Client: My target is a bacterial RNA polymerase sigma factor: METGGELAMAVEGTEARAERFRRFVEHHRERAVRLAWRLTGGGRAVAEDVTQEALVAAFRALPRFRDEARLETWFYRILVRKAHSYLRWRRVREVWREAARREPPPPESAPSPELRQRIAAALAALPRSQRECFLLVHGEGFTVREAAAILGKAEGTVKSHLHRALTALRRDLDDLRSVAEGGP

The starting minibinder is: SKEEIAREISEDRLEILRSIESRSEDEVLRYLLRMWSRFSRRLREEGYERLLEKLSSPFIIFLVKAVFLEGSREEFRELLRELFREFLEIFR

Folding the sequences together gives this model.
């Protein structure tokens, strides 16, 4: 193990890395909350809690973050893991409580509340793995390879899920005619 | 005919891109939905189901990106240009 040179570089890289992460958080927190909202479907308060848990986990893992991956990709992997924890826990709670009411998707991320709600509902109706692949690749612009790494899946699986997601969305959004034809 | 539909899409492209300067993104999106409803109906009635399927994917991706990833007016215009570029490529 290198002692003098590696330790000195690690200390300086760690401080610069922490500052870069703080700037990332300042610019991306609302985007992360919106993605958490869409991943969990549990409303704004849940999305904020999941995002906060991901931020805490990211800060704790930051000293071991290597600049080999983009900071965004690394953080979104943590965020997805926290969203999955919430979803697993929610299913247990719903079984135990017997009656659970789900909050609607967030309304304020788009200019047309009705259109946005229809698209969010169609995304929520997808199986979780298909929705996550679609949101990462087409929503956030990750490559298939990056989405596969974030989700812990093969690239072929991501491609198959994207195809199935588009097929389902095409079917579900065929009824947008009423939104389009609301005129005089 | 397929060629007539492609010409109408090209005309709608010009109208939409010209009007984005004076319309809100919501107004443009509603216009696109009306255009899509009209063309998808015609494609089905004329027996072009396979072509409709090919056009549907970029349209759905565009809708999700436009609604999910709000950006500058220039970014929205670029999404529109990309959408119509993909449409016209499919008609080749």
């Amino acid at each position: 193990m290198e002692t003098g040179g590696e330790l000195a570089m690690a200390v300086e890289g760690t401080e610069a890395r922490a500052e870069r992460f703080r700037r990332f958080v300042e610019h991306h927190r609302e985007r992360a909350v919106r993605l958490a909202w869409r991943l969990t479907g549990g409303g704004r308060a849940v999305a904020e809690d999941v995002t906060q848990e991901a931020l805490v986990a990211a800060f704790r893992a930051l000293p071991r973050f290597r600049d080999e991956a983009r900071l965004e990709t690394w953080f979104y992997r943590i965020l997805v893991r926290k969203a999955h924890s919430y979803l697993r826990w929610r299913r247990v709670r719903e079984v135990w409580r017997e009656a659970a009411r789900r909050e609607p998707p967030p309304p304020e991320s788009a200019p047309s509340p009705e259109l946005r709600q229809r698209i969010a509902a169609a995304l929520a109706a997808l199986p979780r793995s298909q929705r996550e692949c679609f949101l990462l690749v087409h929503g956030e612009g990750f490559t298939v390879r990056e989405a596969a790494a974030i989700l812990g899946k093969a690239e072929g699986t991501v491609k198959s899920h994207l195809h199935r997601a588009l097929t389902a969305l095409r079917r579900d959004l065929d009824d947008l005619r009423s939104v389009a034809e609301g005129g005089p | 005919s397929k060629e007539e539909i492609a010409r109408e899409i090209s005309e709608d492209r010009l109208e939409i891109l010209r009007s984005i300067e004076s319309r809100s993104e919501d107004e443009v999106l509603r216009y696109l939905l009306r255009m899509w409803s009209r063309f998808s109906r015609r494609l089905r009635e004329e027996g072009y189901e396979r072509l409709l399927e090919k056009l549907s994917s970029p349209f759905i991706i565009f809708l999700v990106k436009a609604v999910f990833l709000e950006g500058s007016r220039e970014e929205f215009r670029e999404l529109l240009r990309e959408l119509f570029r993909e449409f016209l490529e499919i008609f080749r």

Consultant: All the structures and binding changes we discuss are a model's predictions, not observations.

Client: The first step puts tyrosine in place of the binder's Arg34, in helix 2. What happens?

Consultant: It ranks lower than the starting design. Arg34 rests on the target's Ala180 and hydrogen-bonds to its backbone. Tyrosine only grazes that residue and the binder shifts, so the rigid ring may fit poorly here.

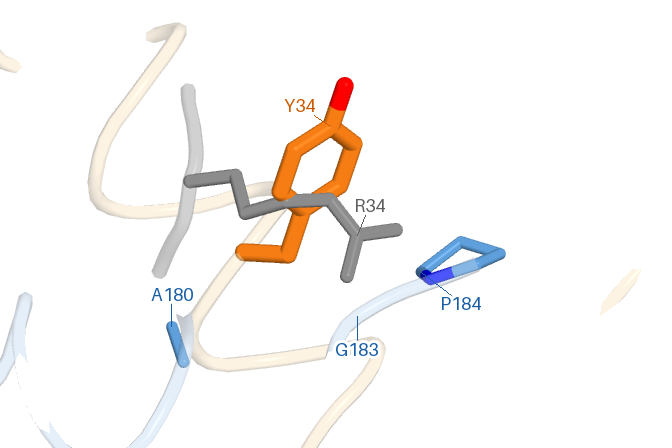
Tyrosine (orange) in place of Arg34 (gray), with the target's Ala180, Gly183 and Pro184 in blue. Only one of the repeated predictions is pictured each time, with dashes for its possible hydrogen bonds; some don't hold up in repeat predictions, and the text doesn't count them.

Client: What about methionine in place of Asp26, isoleucine for Arg44, leucine for Ile60 and phenylalanine for Leu63?

Consultant: Predicted affinity decreases. Position 26 loses its hydrogen bond to the target's Ser112, position 44 its salt bridge to Asp174, and position 60 its packing on Leu166. Phe63 makes only glancing contact. Hydrogen bonds appear elsewhere, and no single swap can take the blame.

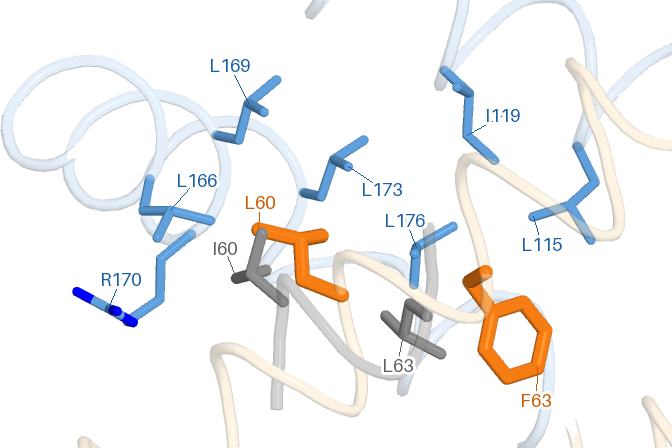
Leucine for Ile60 and phenylalanine for Leu63, near the target's Ile119, Leu166, Leu169 and Leu173.

Client: And glutamate in place of Arg44, in helix 2?

Consultant: Computed binding is about level. Arginine pairs with the target's Asp174 but lies near its positive Arg177. Glutamate pairs with Arg177 instead, apparently an even trade.

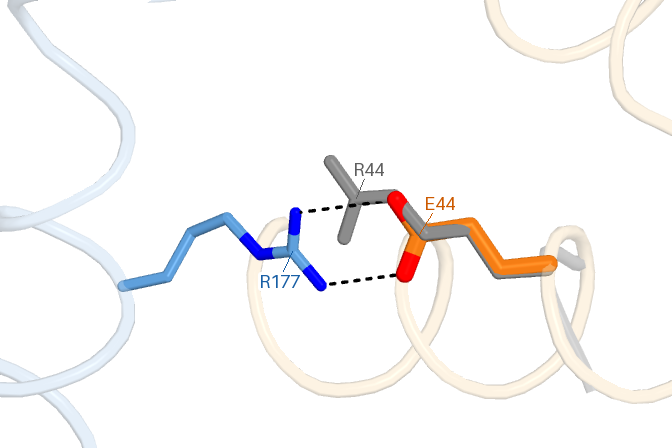
Glutamate in place of Arg44, beside the target's Arg177.

Client: In helix 3, suppose we put glutamate in place of Ser56, leucine for Ile60, arginine for Leu63 and tyrosine for Val64.

Consultant: That scores far below the starting design. Yet Glu56 and Arg63 form salt bridges with the target's Arg170 and Asp172, and Tyr64 reaches beyond Phe134 to Leu123, Leu135 and Gly139. The binder's Leu33 does lose the target's Ala180, but the contacts hardly explain the drop. Placing polar groups among hydrophobic residues may be costly.

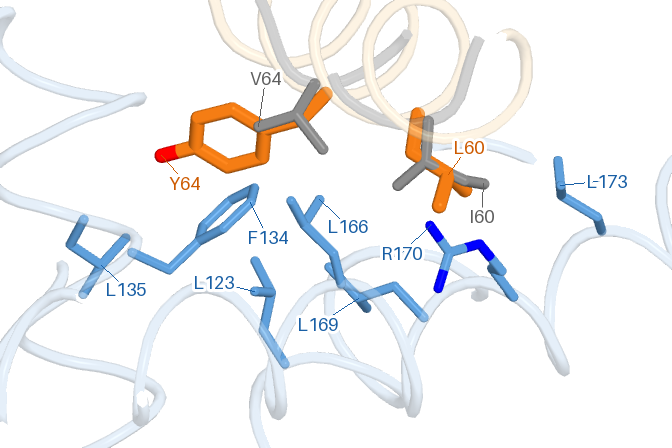
Leucine for Ile60 and tyrosine for Val64, with the target's Leu123, Phe134, Leu135 and Leu169.

Client: How does threonine do in place of Arg44?

Consultant: It ranks about the same. Threonine has no lasting contact with the target, so the attraction to Asp174 and the repulsion from Arg177 vanish together, perhaps cancelling out.

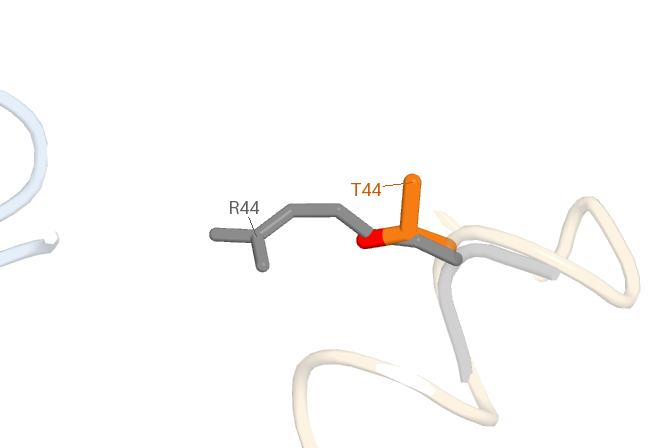
Threonine in place of Arg44, with no target residue close enough to draw.

Client: What does leucine do in place of Phe68, in the loop after helix 3?

Consultant: Predicted affinity increases, making this the working design. Phenylalanine only brushes the target's Arg38, whereas leucine packs against Arg38, Arg116, Ile119 and Ala120. The backbone of the binder's Glu70 also gains a hydrogen bond to the target's Arg34. A smaller, more flexible hydrophobic side chain probably settles where the ring cannot.

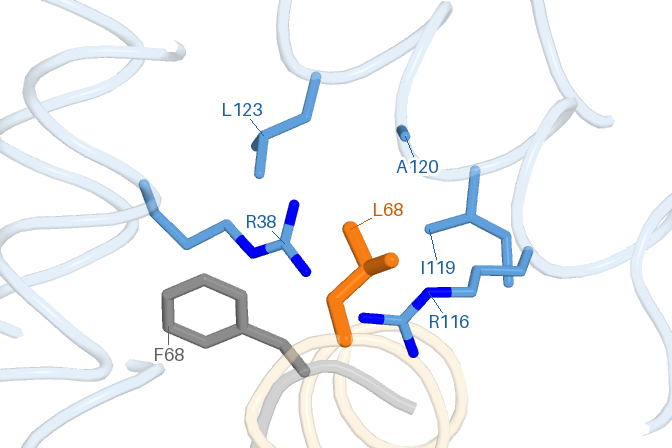
Leucine in place of Phe68, among the target's Arg38, Arg116, Ile119 and Ala120.

Client: On that design, what about alanine in place of Asp26, glycine for Arg41, lysine for Glu53 and proline for Leu69?

Consultant: It outperforms the working design in silico, so all four swaps carry forward. Pro69 lies against the target's Arg34 and Trp37, replacing leucine's backbone hydrogen bond to Arg34 and contact with Gly139, and may stiffen the loop. Lys53 packs on the target's Arg170 despite their like charges. Ala26 gives up a hydrogen bond to Ser112, and Gly41 a faint contact with Arg177. The credit belongs to the set.

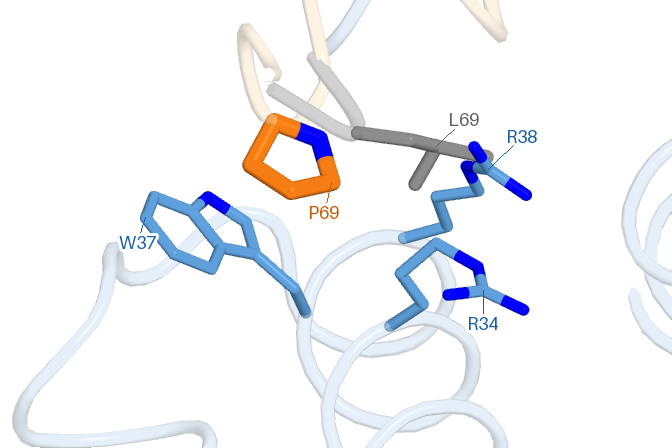
Proline in place of Leu69, beside the target's Arg34, Trp37 and Arg38.

Client: Now take leucine in place of Ala26, valine for Leu29, alanine for Leu63 and methionine for Val64.

Consultant: Computed binding goes down sharply. Leu26 finds the target's Pro113 and Met64 adds Ile119 and Leu169, but the shorter Val29 loses Pro111 and scarcely reaches Leu115. Ala63 just skims Ile119. The binder shifts, and its Arg44 parts from the target's Asp174. Moving bulk around this hydrophobic face plausibly spoils the fit.

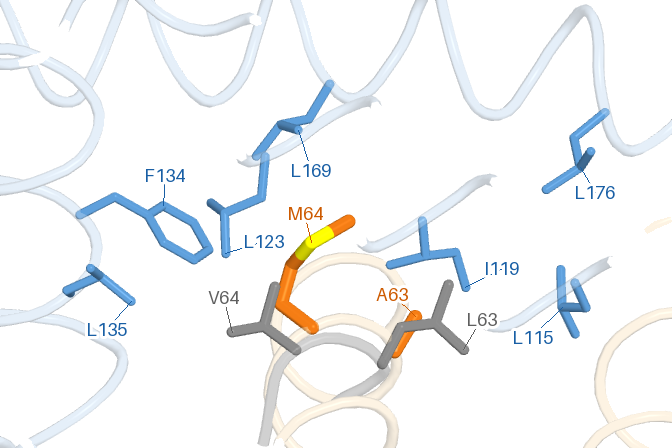
Methionine for Val64 and alanine for Leu63, near the target's Ile119, Leu123, Phe134 and Leu169.

Client: And asparagine in place of Ala26, valine for Tyr31, asparagine for Val67 and methionine for Glu70?

Consultant: The variant underperforms in silico. Asn67 loses the target's Pro111 and sets a polar amide against Leu115 and Ile119, which probably prefer valine. Met70 trades a salt bridge with the target's Arg116 for packing on Val33, Arg34 and Trp37. Neither Asn26 nor Val31 makes steady contact, and the individual effects remain unresolved.

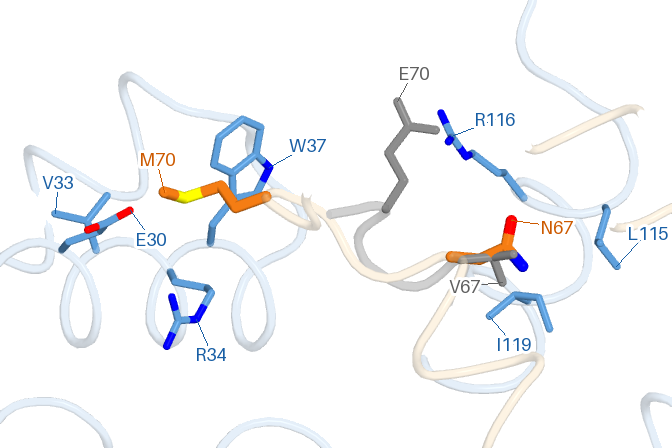
Methionine for Glu70 and asparagine for Val67, with the target's Arg34, Trp37, Leu115 and Ile119.

Client: What about aspartate in place of Ser57, in helix 3?

Consultant: Predicted affinity hardly moves, so serine stays. Aspartate keeps the contact with the target's Leu166 and adds a salt bridge to Arg170. The cost of stripping water from both charges may offset their attraction.

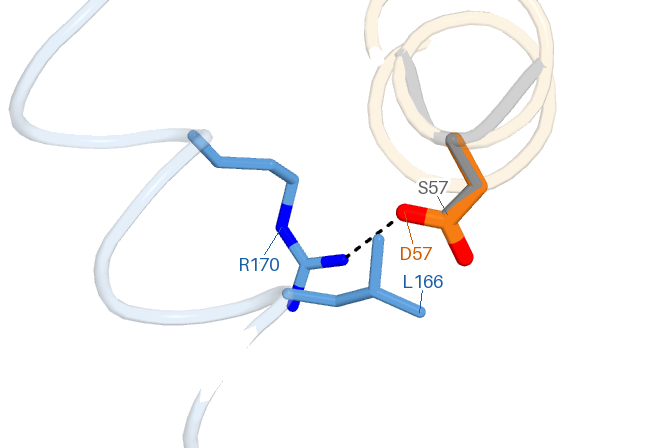
Aspartate in place of Ser57, by the target's Leu166 and Arg170.

Client: Suppose we use histidine in place of Arg30, leucine for Ile60, isoleucine for Leu63 and leucine for Val67.

Consultant: That ranks far lower, with no reliable binding arrangement to inspect. In the working design, Arg30 rests on the target's Ala180, Ile60 on Leu169 and Arg170, and Val67 on Pro111, Leu115 and Ile119, while Leu63 makes light contact. Three swaps stay hydrophobic, so shape may matter, though histidine could also be responsible.

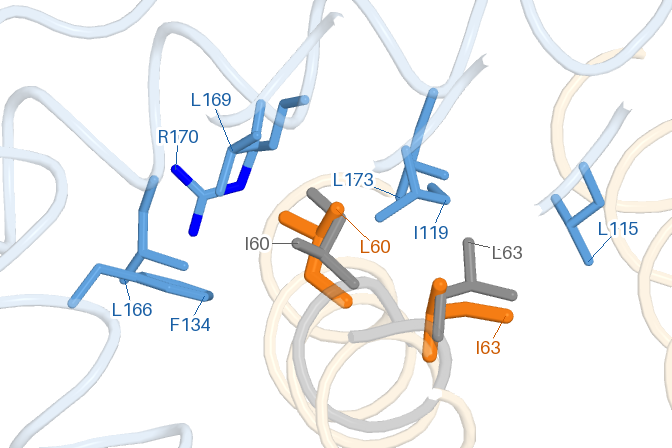
Leucine for Ile60 and isoleucine for Leu63, with the target's Leu115, Ile119, Leu169 and Arg170.

Client: How about asparagine in place of Tyr31, tyrosine for Leu33, isoleucine for Arg34 and serine for Val64?

Consultant: Predicted affinity decreases steeply. Tyr33 hydrogen-bonds to the backbone of the target's Leu173 and Arg177 but loses Val179, and Ile34 drops the hydrogen bond to Ala180. Ser64 still meets the target's Leu123 and Phe134, though a hydroxyl is probably a poor partner for them. Position 31 stays off the interface. Any of the swaps could contribute.

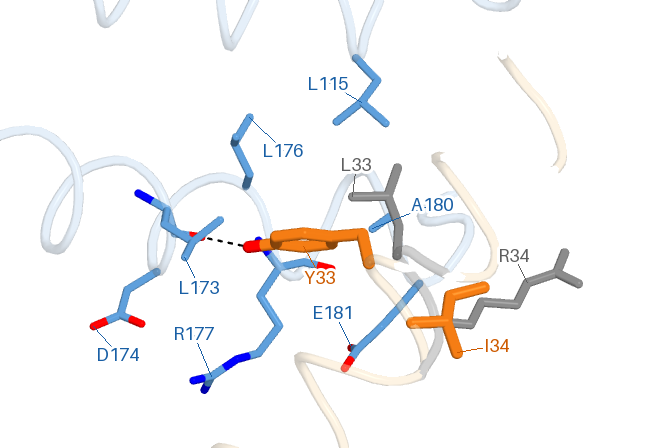
Tyrosine for Leu33 and isoleucine for Arg34, near the target's Leu173, Leu176, Arg177 and Ala180.

Client: And glycine in place of Ser37, in helix 2?

Consultant: It scores level with the working design. Serine only grazes the target's Arg177, so glycine seems to have little to lose.

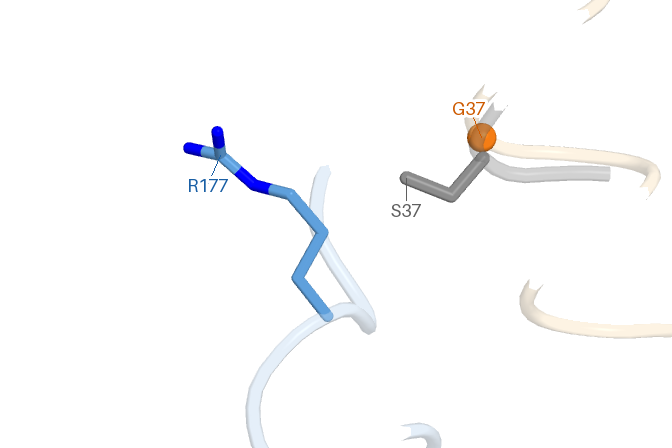
Glycine in place of Ser37, near the target's Arg177.

Client: What comes of glycine in place of Ala26, arginine for Lys53, glycine for Ser57 and glutamine for Glu70?

Consultant: Computed binding is essentially unchanged, and the working design stands. Gly26 and Arg53 gain backbone-mediated hydrogen bonds with the target's Ser109 and Arg170, respectively. Gly57 loosens on Leu166, and Gln70 keeps Pro111 but loses the salt bridge to Arg116. These changes may balance, or each may matter little.

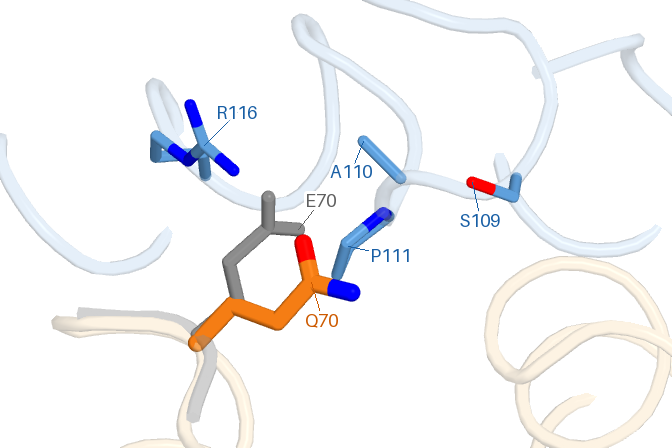
Glutamine in place of Glu70, with the target's Pro111 and Arg116.

Client: What about aspartate in place of Arg44?

Consultant: It underperforms badly in silico. The salt bridge to the target's Asp174 is no longer possible, and no dependable arrangement emerges. Repulsion is conceivable, but glutamate and threonine were tolerated in the starting design, so charge alone is an incomplete explanation. The intervening swaps, or aspartate's shorter reach and poor helix propensity, might matter.

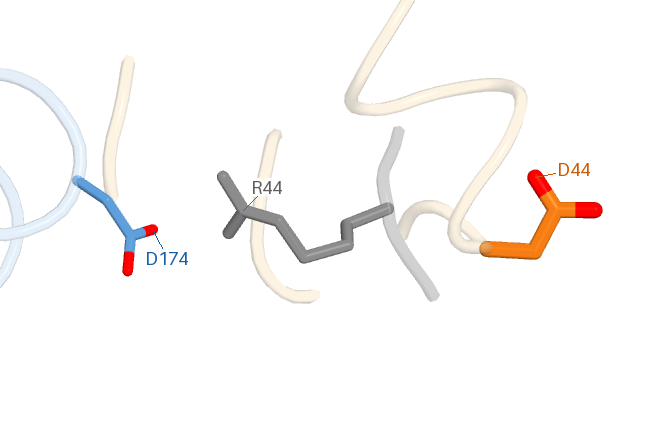
Aspartate in place of Arg44, with the target's Asp174.

Client: And glutamine in place of Ile60, in helix 3?

Consultant: That scores far below the working design, and the binder's placement becomes uncertain. Isoleucine packs on the target's Leu169 and Arg170, where a polar amide is likely unwelcome. Every variant with leucine here also ranks lower, hinting that shape counts too, although each carries other swaps.

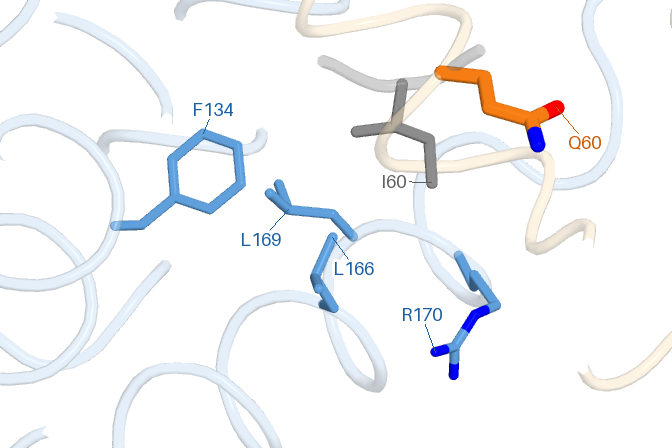
Glutamine in place of Ile60, laid onto the earlier pose by the target's Phe134, Leu166, Leu169 and Arg170.

Client: How does glutamate fare in place of the binder's Arg34?

Consultant: Predicted affinity holds steady, and arginine stays. Glutamate loses the hydrogen bond to the target's Ala180 and keeps only a faint contact. That bond therefore looks dispensable, and tyrosine's earlier setback may owe more to its ring.

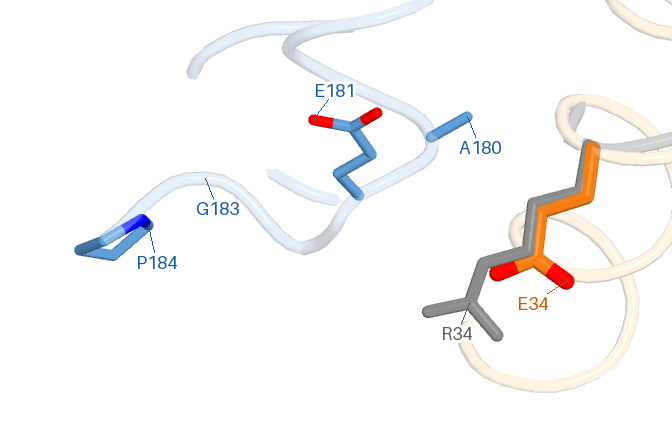
Glutamate in place of Arg34, near the target's Ala180 and Glu181.

Client: Which design is best overall, and what does this target want?

Consultant: The best combines Leu68 with Ala26, Gly41, Lys53 and Pro69. It ranks far higher than the start, with a confidently predicted interface.

Its sequence is: SKEEIAREISEDRLEILRSIESRSEAEVLRYLLRMWSRFSGRLREEGYERLLKKLSSPFIIFLVKAVLPEGSREEFRELLRELFREFLEIFR

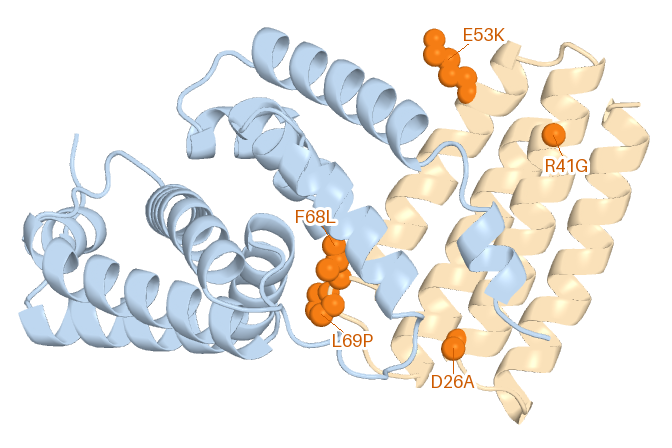
The final complex, with the target pale blue, the binder pale orange and the changed side chains as orange spheres.

Consultant: The predictions favor well-fitted hydrophobic side chains. The clearest evidence is for leucine at binder position 68, against the target's Trp37, Arg116 and Ala120, and isoleucine at 60, against Leu169 and Arg170.

Grouped swaps suggest keeping Val64 on the target's Leu123 and Phe134, Val67 on Leu115 and Ile119, and Pro69 on Arg34 and Trp37. In helix 2, they support Leu29 on the target's Pro111 and Leu115, and Leu33 on Leu176, Val179 and Ala180.

Binder positions 34, 37 and 57 allow some variation, and added salt bridges bring no evident predicted gain. Keep arginine at 44, and avoid aspartate there, aromatic rings at 34 and 68, and polar side chains at 60 and probably at 64 and 67.